# Mutating an antibody Fv against a heavy-metal-associated domain

A loop phenylalanine with lysines nearby is the most distinctive residue of this site. The target is a heavy-metal-associated domain-containing protein from Bacteroidota, and the binder is an antibody Fv. All structures and binding changes here are computed, not measured.

Target: MKKNQVITAILLLIFSSLALNAQEKNKKELQTVKFETSIDCENCVNTIMKNVPFEKGVKDVKCDLTTKEVSIKYQEDKTSPEKLKRSIEKLGYTASEIKEKKKEEGSPQGKRQ

Starting Fv: VH: QVQLQESGPGLVKPSETLSLTCTVSGFSISDSDLHWVRQAPGKGLEWLGVIDSLGFDDYNTPFTSRLTISVDTSKNQFSLKLSSVTAADTAVYYCARAERGPFYHWGQGTLVTVSS VL: EIVLTQSPDFQSVTPKEKVTITCRASQSVYNLLHWYQQKPDQSPKLLIKHASELLSGIPSRFSGSGSGTDFTLTINSLEAEDAATYYCQQRLSGIATFGQGTKLEIK

Modelled complex:
């Protein structure tokens, strides 16, 4: 067989190594989840901000009283939307994950979970 | 009783790596985050970074390329390495413990001078 | 980055006077604003957490107030031992930021 098949095999090995490195880096990449919640006052927001940002794996939390949304950036190997939902609920607030159906028109929208 | 104690060389040459260790006792490492904060002579406090007991770290933006924080849970020790130092890195270096945002416990600090 | 700006940078004060130190954040930090006292050649000491919660063992002459972007530390009747540098600090969940400090000296 020609030299091209050897070069192709070498390129596949290099590509596999690059994919493994990207996968290792992705373990530390942040994910974002949004919850529709029952927060309705500044004291509610203060309660969220005193607790949820300091849960394992949480890197950022934003609360919006107008929309009653809580947005959380987190490390997926340390926590999950389900754990974060329960953390909000333990503080006395309802929480429902907001799924991103509105971002792509004309295409099937996969669930983000 | 909670204790944190910084240790390491007091003098470092320019372009070299500054290395410090924080030895801790009196609390559960698994329940706390450990932080490094520095203070240049006559200046204010500057947050450098954090590490948790599982080794997940984060850094102040200007330091992301030069700073490494690490943990050795078997020795109850946290470490700081700052590479390529200049005179601007001369400061008192503190380790500090936090549980939920504020820094409840601080080491005594150690002065590191960067000089030829 | 959230910038904390304190005022004043320096104040010469007489014992028993009321002292007010302010801290302004470049964006809302909710009530997650903390105050530290640092005496010469000492480590910082946490005085007040969450804007207004006084730590155990801190004299009641210290108080804090504010939320969002504007915060105040008050010493109602200054004592000589209160001569120190005071810092505000925020940490929403990631990077911590300190104010530049306010130095109090006794006249």
């Amino acid at each position: 067989m020609k030299k091209n098949q050897v070069i192709t095999a070498i390129l596949l090995l290099i590509f596999s190594s690059l994919a493994l490195n990207a996968q290792e880096k992705n373990k530390k990449e942040l994910q974002t989840v949004k919850f529709e919640t029952s927060i309705d006052c500044e004291n509610c927001v203060n309660t969220i901000m005193k607790n949820v940002p300091f849960e394992k794996g949480v890197k950022d939390v934003k609360c919006d009283l107008t929309t009653k949304e809580v947005s959380i950036k987190y490390q997926e190997d340390k926590t999950s939307p389900e754990k974060l939902k329960r953390s909000i609920e333990k503080l006395g607030y309802t929480a429902s994950e907001i799924k991103e159906k509105k971002k792509e028109e004309g295409s099937p929208q996969g669930k983000r979970q | 009783q909670v204790q944190l104690q910084e240790s390491g060389p007091g003098l470092v040459k320019p372009s070299e790596t500054l290395s410090l260790t924080c030895t801790v006792s009196g609390f559960s490492i698994s329940d706390s985050d450990l932080h490094w904060v520095r203070q240049a002579p006559g200046k204010g406090l500057e947050w450098l970074g954090v590490i948790d007991s599982l080794g997940f770290d984060d850094y102040n933006t200007p330091f992301t390329s030069r700073l490494t924080i690490s943990v050795d849970t078997s020795k109850n020790q946290f470490s700081l390495k700052l590479s390529s130092v200049t005179a601007a890195d001369t400061a008192v270096y503190y380790c500090a413990r936090a549980e939920r945002g504020p820094f409840y416990h601080w080491g005594q600090g150690t002065l590191v001078t960067v000089s030829s | 980055e959230i910038v904390l700006t304190q005022s004043p940078d320096f104040q010469s004060v007489t014992p028993k006077e009321k002292v007010t130190i302010t801290c302004r954040a470049s964006q809302s930090v909710y009530n997650l604003l903390h105050w530290y006292q640092q005496k010469p050649d000492q480590s910082p000491k946490l005085l007040i957490k969450h804007a207004s919660e006084l730590l155990s063992g801190i004299p009641s002459r210290f108080s804090g107030s504010g939320s969002g972007t504007d915060f105040t530390l008050t010493i109602n009747s200054l004592e000589a031992e209160d001569a120190a540098t005071y810092y505000c600090q925020q940490r929403l969940s990631g990077i911590a930021t300190f104010g530049q400090g306010t130095k109090l000296e006794i006249k």

Numbering runs sequentially along each chain, without an antibody numbering scheme. Each candidate is built on and compared with the parent sequence, meaning the best design so far.

## Light-chain R91I

In simulations of the complex, the light-chain R91I variant is predicted to bind about as favorably as the parent sequence. Arginine and isoleucine alike only graze target F54 from CDR-L3, which may be why the swap matters little. Light-chain S93 gains a hydrogen bond to target D60 without evident benefit, and R91 stays.

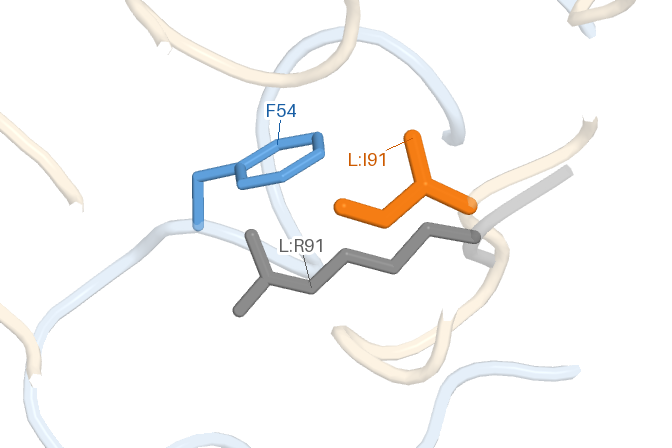
Light-chain R91I beside target F54, with the old side chain gray, the new one orange and the target blue. Each close-up shows one of several predicted models, with close polar atoms joined by dashes; the description keeps to bonds found in a majority of the models.

## Light-chain G94R

For binding to the target, light-chain G94R is predicted to be beneficial. This CDR-L3 glycine just brushes target K59, while arginine reaches F54 and V58 as well, all lightly. Such faint contacts don't explain the gain, especially with a positive charge arriving beside a lysine. G94R joins the parent sequence.

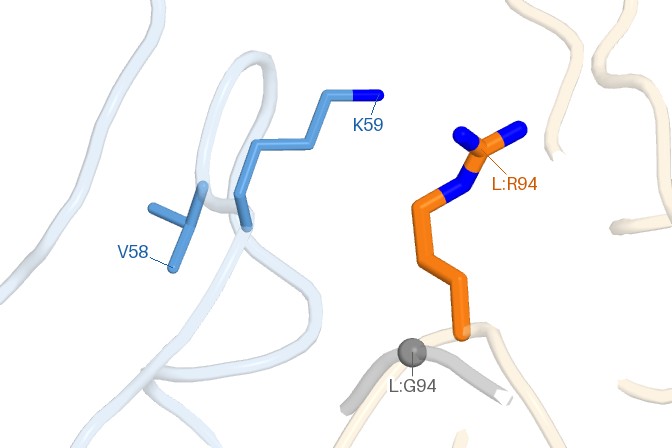
Light-chain G94R near target V58 and K59, with the old binder overlaid on the new pose.

## Light-chain N31V

Light-chain N31V likely favors complex formation, according to the model. Both side chains rest against N46 on a target helix, so CDR-L1 keeps the same partner. A compact nonpolar group may make that contact more cheaply than an amide, which has to shed bound water. N31V is carried forward.

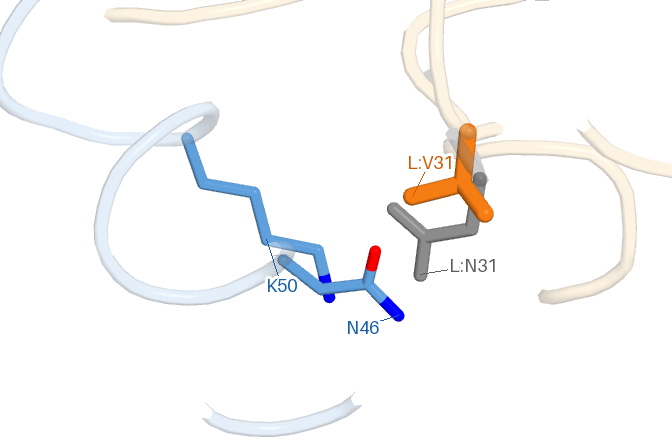
Light-chain N31V with target N46 and K50.

## Light-chain Q27Y

The computed verdict on light-chain Q27Y is essentially unchanged binding. Glutamine skims target K62, and tyrosine finds no lasting partner. This CDR-L1 position seems too peripheral to matter much, and the parent sequence keeps Q27.

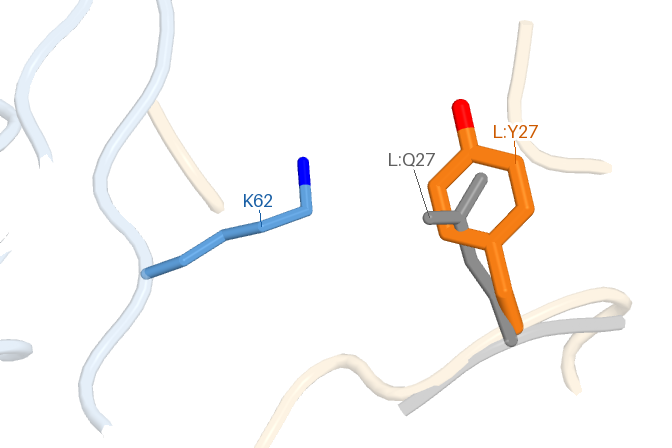
Light-chain Q27Y with target K62.

## Heavy-chain F56D/R100G

The model says heavy-chain F56D/R100G strengthens the interface. In CDR-H2, phenylalanine lies against target K56 and K78, whereas aspartate forms a salt bridge with target K59. In CDR-H3, glycine gives up arginine's hydrogen bonds to target N51, its salt bridge with E55 and nearly all its contact with F54.

Meanwhile, target K56 gains a hydrogen bond from the heavy-chain S30 backbone and contact with heavy-chain L54, and light-chain S93 bonds to the backbone of target P53. Removing bulk may let the loops settle better, though this candidate alone can't apportion the credit. Both mutations enter the parent sequence.

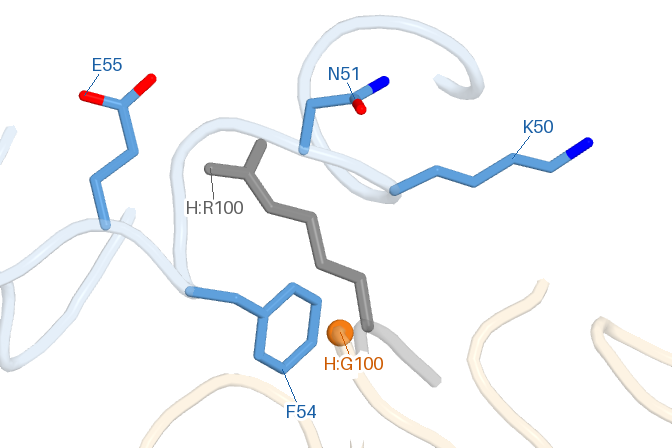
Heavy-chain R100G with target K50, N51, F54 and E55.

## Heavy-chain D56F

Were the binder to take on heavy-chain D56F, the expected result would be weaker binding. Restoring phenylalanine trades the salt bridge with target K59 for the earlier contacts with K56 and K78. The pose shifts, and hydrogen bonds disappear between heavy-chain S30 and target K56, and between light-chain S93 and the backbone of target P53 and V58. With heavy-chain G100 in place, aspartate appears to suit the pose better than phenylalanine, and it stays.

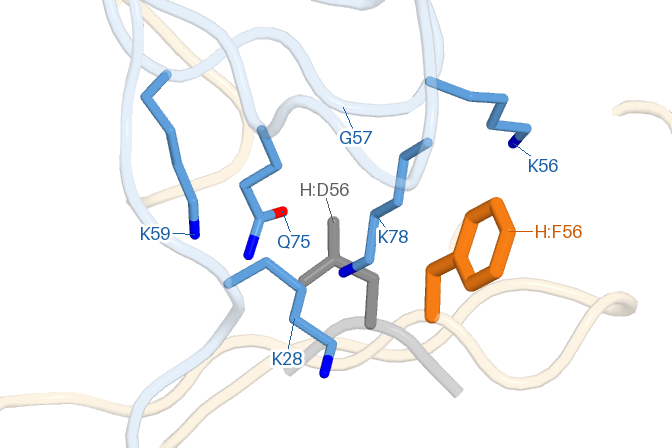
Heavy-chain D56F among target K28, K56, G57, K59, Q75 and K78.

## Heavy-chain D52A/light-chain R91H

In simulations, the heavy-chain D52A/light-chain R91H variant is computed to bind far less favorably than the parent sequence. Alanine removes CDR-H2's salt bridge with target K56 and offers no replacement, while histidine sits against target F54, as arginine now does. Heavy-chain S30 also releases target K56, and light-chain S93 releases target P53 and V58. The missing carboxylate is the likelier cause, but the mutations aren't tested separately. Neither is kept.

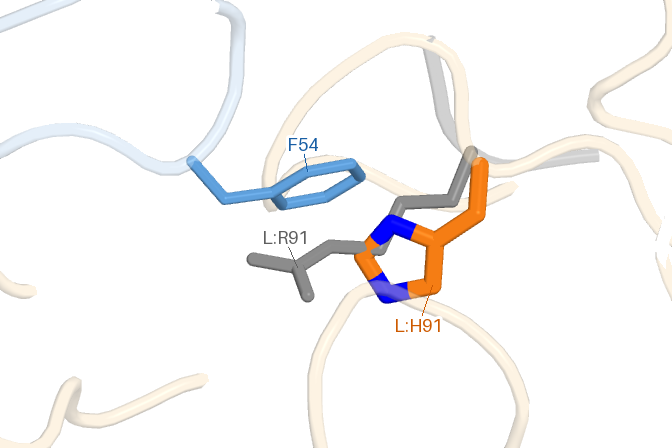
Light-chain R91H beside target F54.

## Heavy-chain L54D/light-chain V31D

Heavy-chain L54D/light-chain V31D is predicted to be detrimental to binding. Heavy-chain position 54 switches from nonpolar contact with target K56 to a salt bridge. Light-chain D31 still touches target N46, adding a hydrogen bond to it and a salt bridge with K50.

However, the bonds from heavy-chain S30 to target K56 and from light-chain S93 to target P53 and V58 vanish. The new ion pairs may not repay those losses plus the cost of desolvating carboxylates. The parent sequence stands.

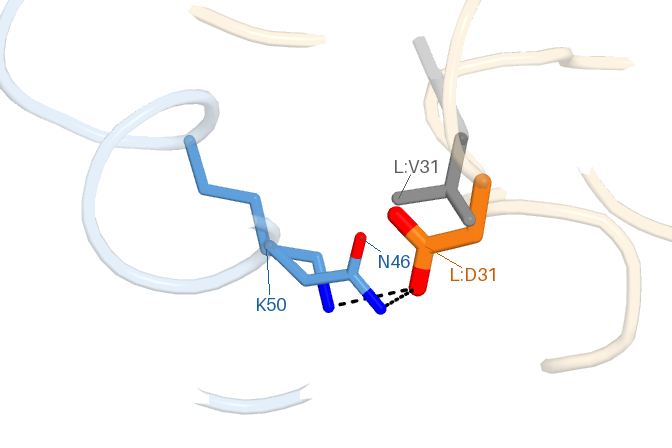
Light-chain V31D with target N46 and K50.

## Heavy-chain G100L/light-chain S93I

As modelled, heavy-chain G100L/light-chain S93I likely disfavors complex formation. Leucine makes fuller contact with target F54 than glycine does. Isoleucine leans on target P53, K59 and D60, but serine's hydrogen bonds to the backbone of P53, V58 and K59 are gone. Covering polar backbone with a greasy side chain could be costly, as could crowding CDR-H3. Both mutations are dropped.

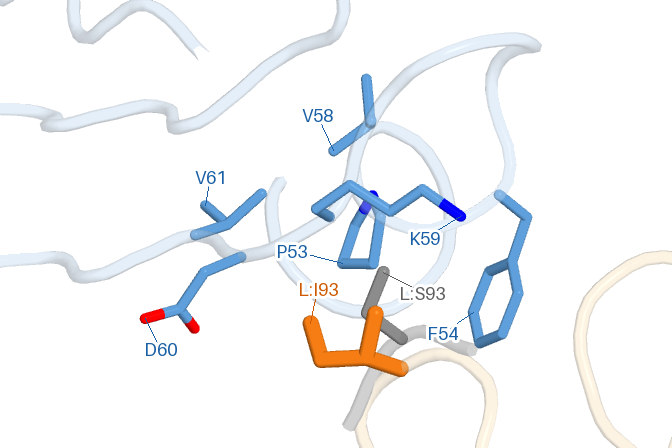
Light-chain S93I with target P53, F54, V58, K59, D60 and V61.

## Light-chain H50Q

The computed verdict on light-chain H50Q is reduced binding. Either residue lies against target K50 from CDR-L2, so the local contact doesn't explain the drop. Farther away, heavy-chain L54 leaves target K56, and light-chain S93 loses its bonds to target P53 and V58. Perhaps the rigid ring seats the Fv better than flexible glutamine. H50 stays.

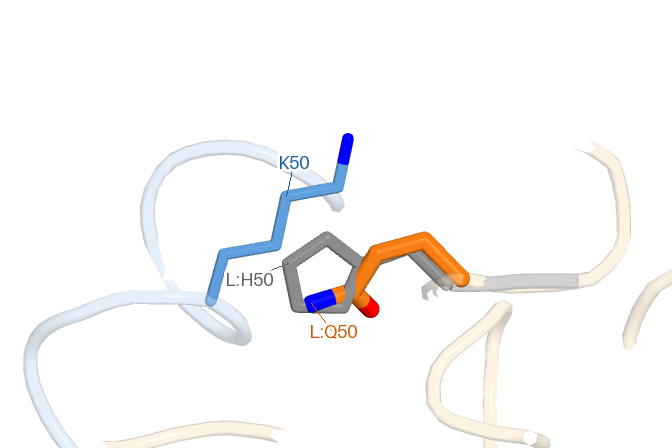
Light-chain H50Q beside target K50.

## Heavy-chain D56W

The model says heavy-chain D56W leaves the interface about as strong as before. The salt bridge with target K59 goes, as does the heavy-chain S30 bond to target K56, but tryptophan spreads across target G57, V58, K59, Q75 and K78. That broad contact may compensate where phenylalanine's smaller patch does not, so charge is apparently not essential here. With no gain, the parent sequence keeps aspartate.

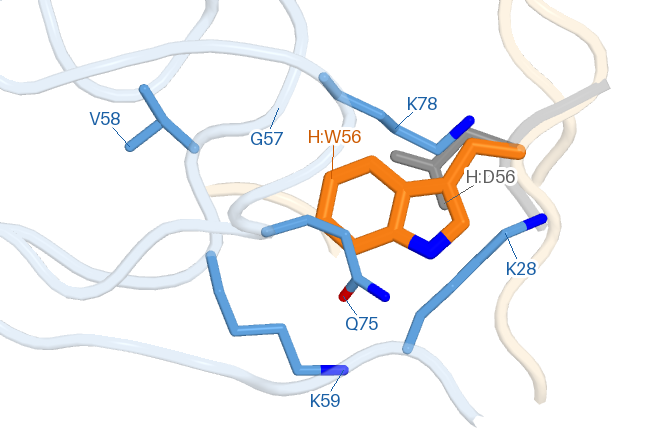
Heavy-chain D56W among target K28, G57, V58, K59, Q75 and K78.

## Heavy-chain S32A/L54D

Were the binder to take on heavy-chain S32A/L54D, the predicted result would be little change in binding. Alanine gives up a glancing CDR-H1 contact with target K56, and aspartate again replaces leucine's packing with a salt bridge to that lysine. Hydrogen bonds from heavy-chain S30 to target K56 and from light-chain S93 to target P53 and V58 are lost too, so their absence doesn't always bring a penalty.

Neither mutation is kept. The result points to light-chain V31D as the liability in the earlier L54D pairing, without strictly isolating it.

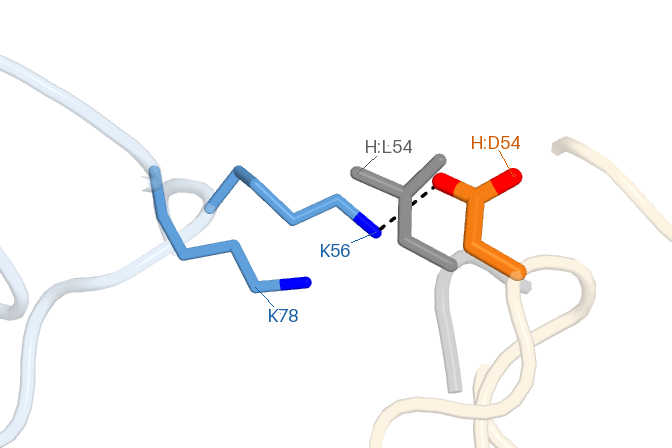
Heavy-chain L54D with target K56 and K78.

## Heavy-chain G100V

In simulations, the heavy-chain G100V variant is predicted to bind less favorably than the parent sequence. Valine presses on target F54, which glycine hardly reaches, but heavy-chain D56 loses its salt bridge with target K59. The bonds from heavy-chain S30 to target K56 and light-chain S93 to target P53 also go. Bulk here may hold the other loops off the target, which fits the arginine and leucine variants too. Glycine stays.

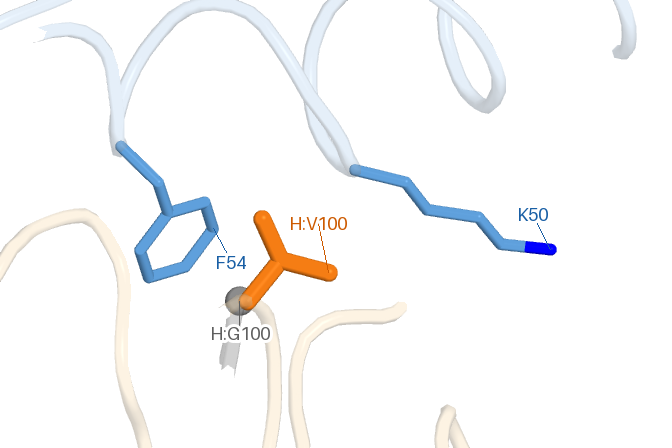
Heavy-chain G100V with target K50 and F54.

## Heavy-chain G101D

For binding, heavy-chain G101D is computed to be detrimental. Glycine grazes target F54, and aspartate adds only a faint touch of K50, with no salt bridge. Light-chain R94 comes off target K59, and light-chain S93 loses its bonds to target P53 and V58. An unpaired charge near the aromatic ring, or a less flexible CDR-H3, could be responsible. The mutation is dropped.

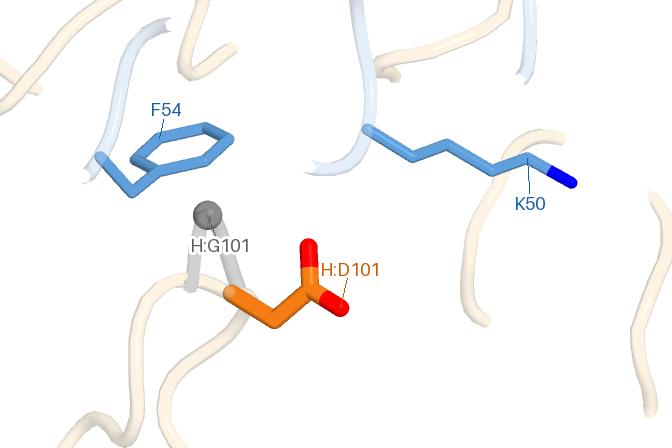
Heavy-chain G101D with target K50 and F54.

## Heavy-chain D56F/light-chain L92Y

Heavy-chain D56F/light-chain L92Y is predicted to strongly disfavor complex formation. Phenylalanine again swaps the salt bridge with target K59 for contact with K56 and K78, and the same hydrogen bonds disappear as with D56F alone. In CDR-L3, leucine only skims target P53 and F54, while tyrosine contacts M49 and D60 and hydrogen-bonds to the latter.

The drop exceeds that of D56F alone, so tyrosine seems to add a cost in this background despite its new contacts, perhaps through its bulk. Neither mutation is kept.

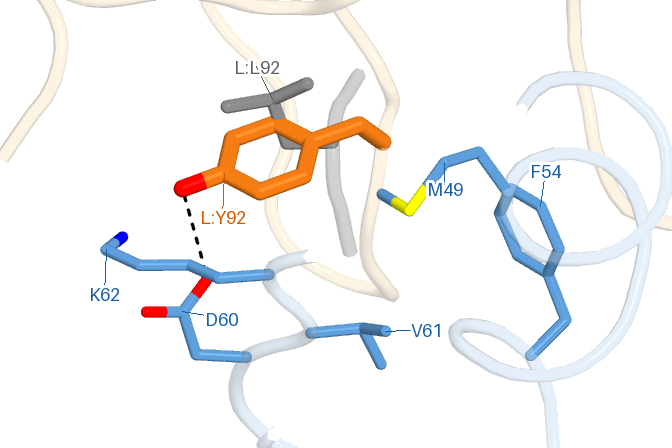
Light-chain L92Y with target M49, F54, D60, V61 and K62.

## Heavy-chain F56D/R100G with light-chain N31V/G94R

The best design overall carries these four mutations and is predicted to bind far better than the starting Fv, with a confidently modelled interface.

Final Fv: VH: QVQLQESGPGLVKPSETLSLTCTVSGFSISDSDLHWVRQAPGKGLEWLGVIDSLGDDDYNTPFTSRLTISVDTSKNQFSLKLSSVTAADTAVYYCARAEGGPFYHWGQGTLVTVSS VL: EIVLTQSPDFQSVTPKEKVTITCRASQSVYVLLHWYQQKPDQSPKLLIKHASELLSGIPSRFSGSGSGTDFTLTINSLEAEDAATYYCQQRLSRIATFGQGTKLEIK

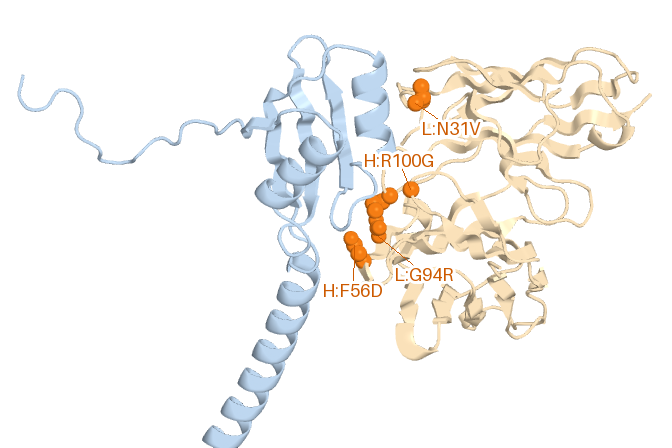
The whole final complex, with the target pale blue, the binder pale orange and side chains that differ from the start as orange spheres.

## What this target wants from a binder

The predictions favor an acidic CDR-H2 facing the target's lysines. Heavy-chain D52 pairs with target K56, which heavy-chain S30, S53 and L54 also hold. Heavy-chain D56 and D58 pair with target K59, and heavy-chain D57 with target K28. Tryptophan is tolerated at heavy-chain position 56, but phenylalanine is disfavored. Near target F54, glycine is preferred at heavy-chain positions 100 and 101.

Along the target helix, the favored design relies mostly on packing. Light-chain Y30, V31, L32 and H50 cover target V45, N46, M49 and K50, with light-chain E53 supplying a salt bridge to K50. In light-chain CDR-L3, R91 rests on target F54, S93 offers a small polar group to the target backbone, and arginine is preferred to glycine at 94. Several of these residues are never mutated, so their roles rest on modelled contacts alone.

The predictions argue against bulk at heavy-chain position 100, aspartate at heavy-chain 101 and glutamine at light-chain 50. Less directly, they discourage removing heavy-chain D52 or light-chain S93, or introducing light-chain D31 or Y92. They favor side chains that let the whole Fv sit well, since an extra local contact often brings no computed gain.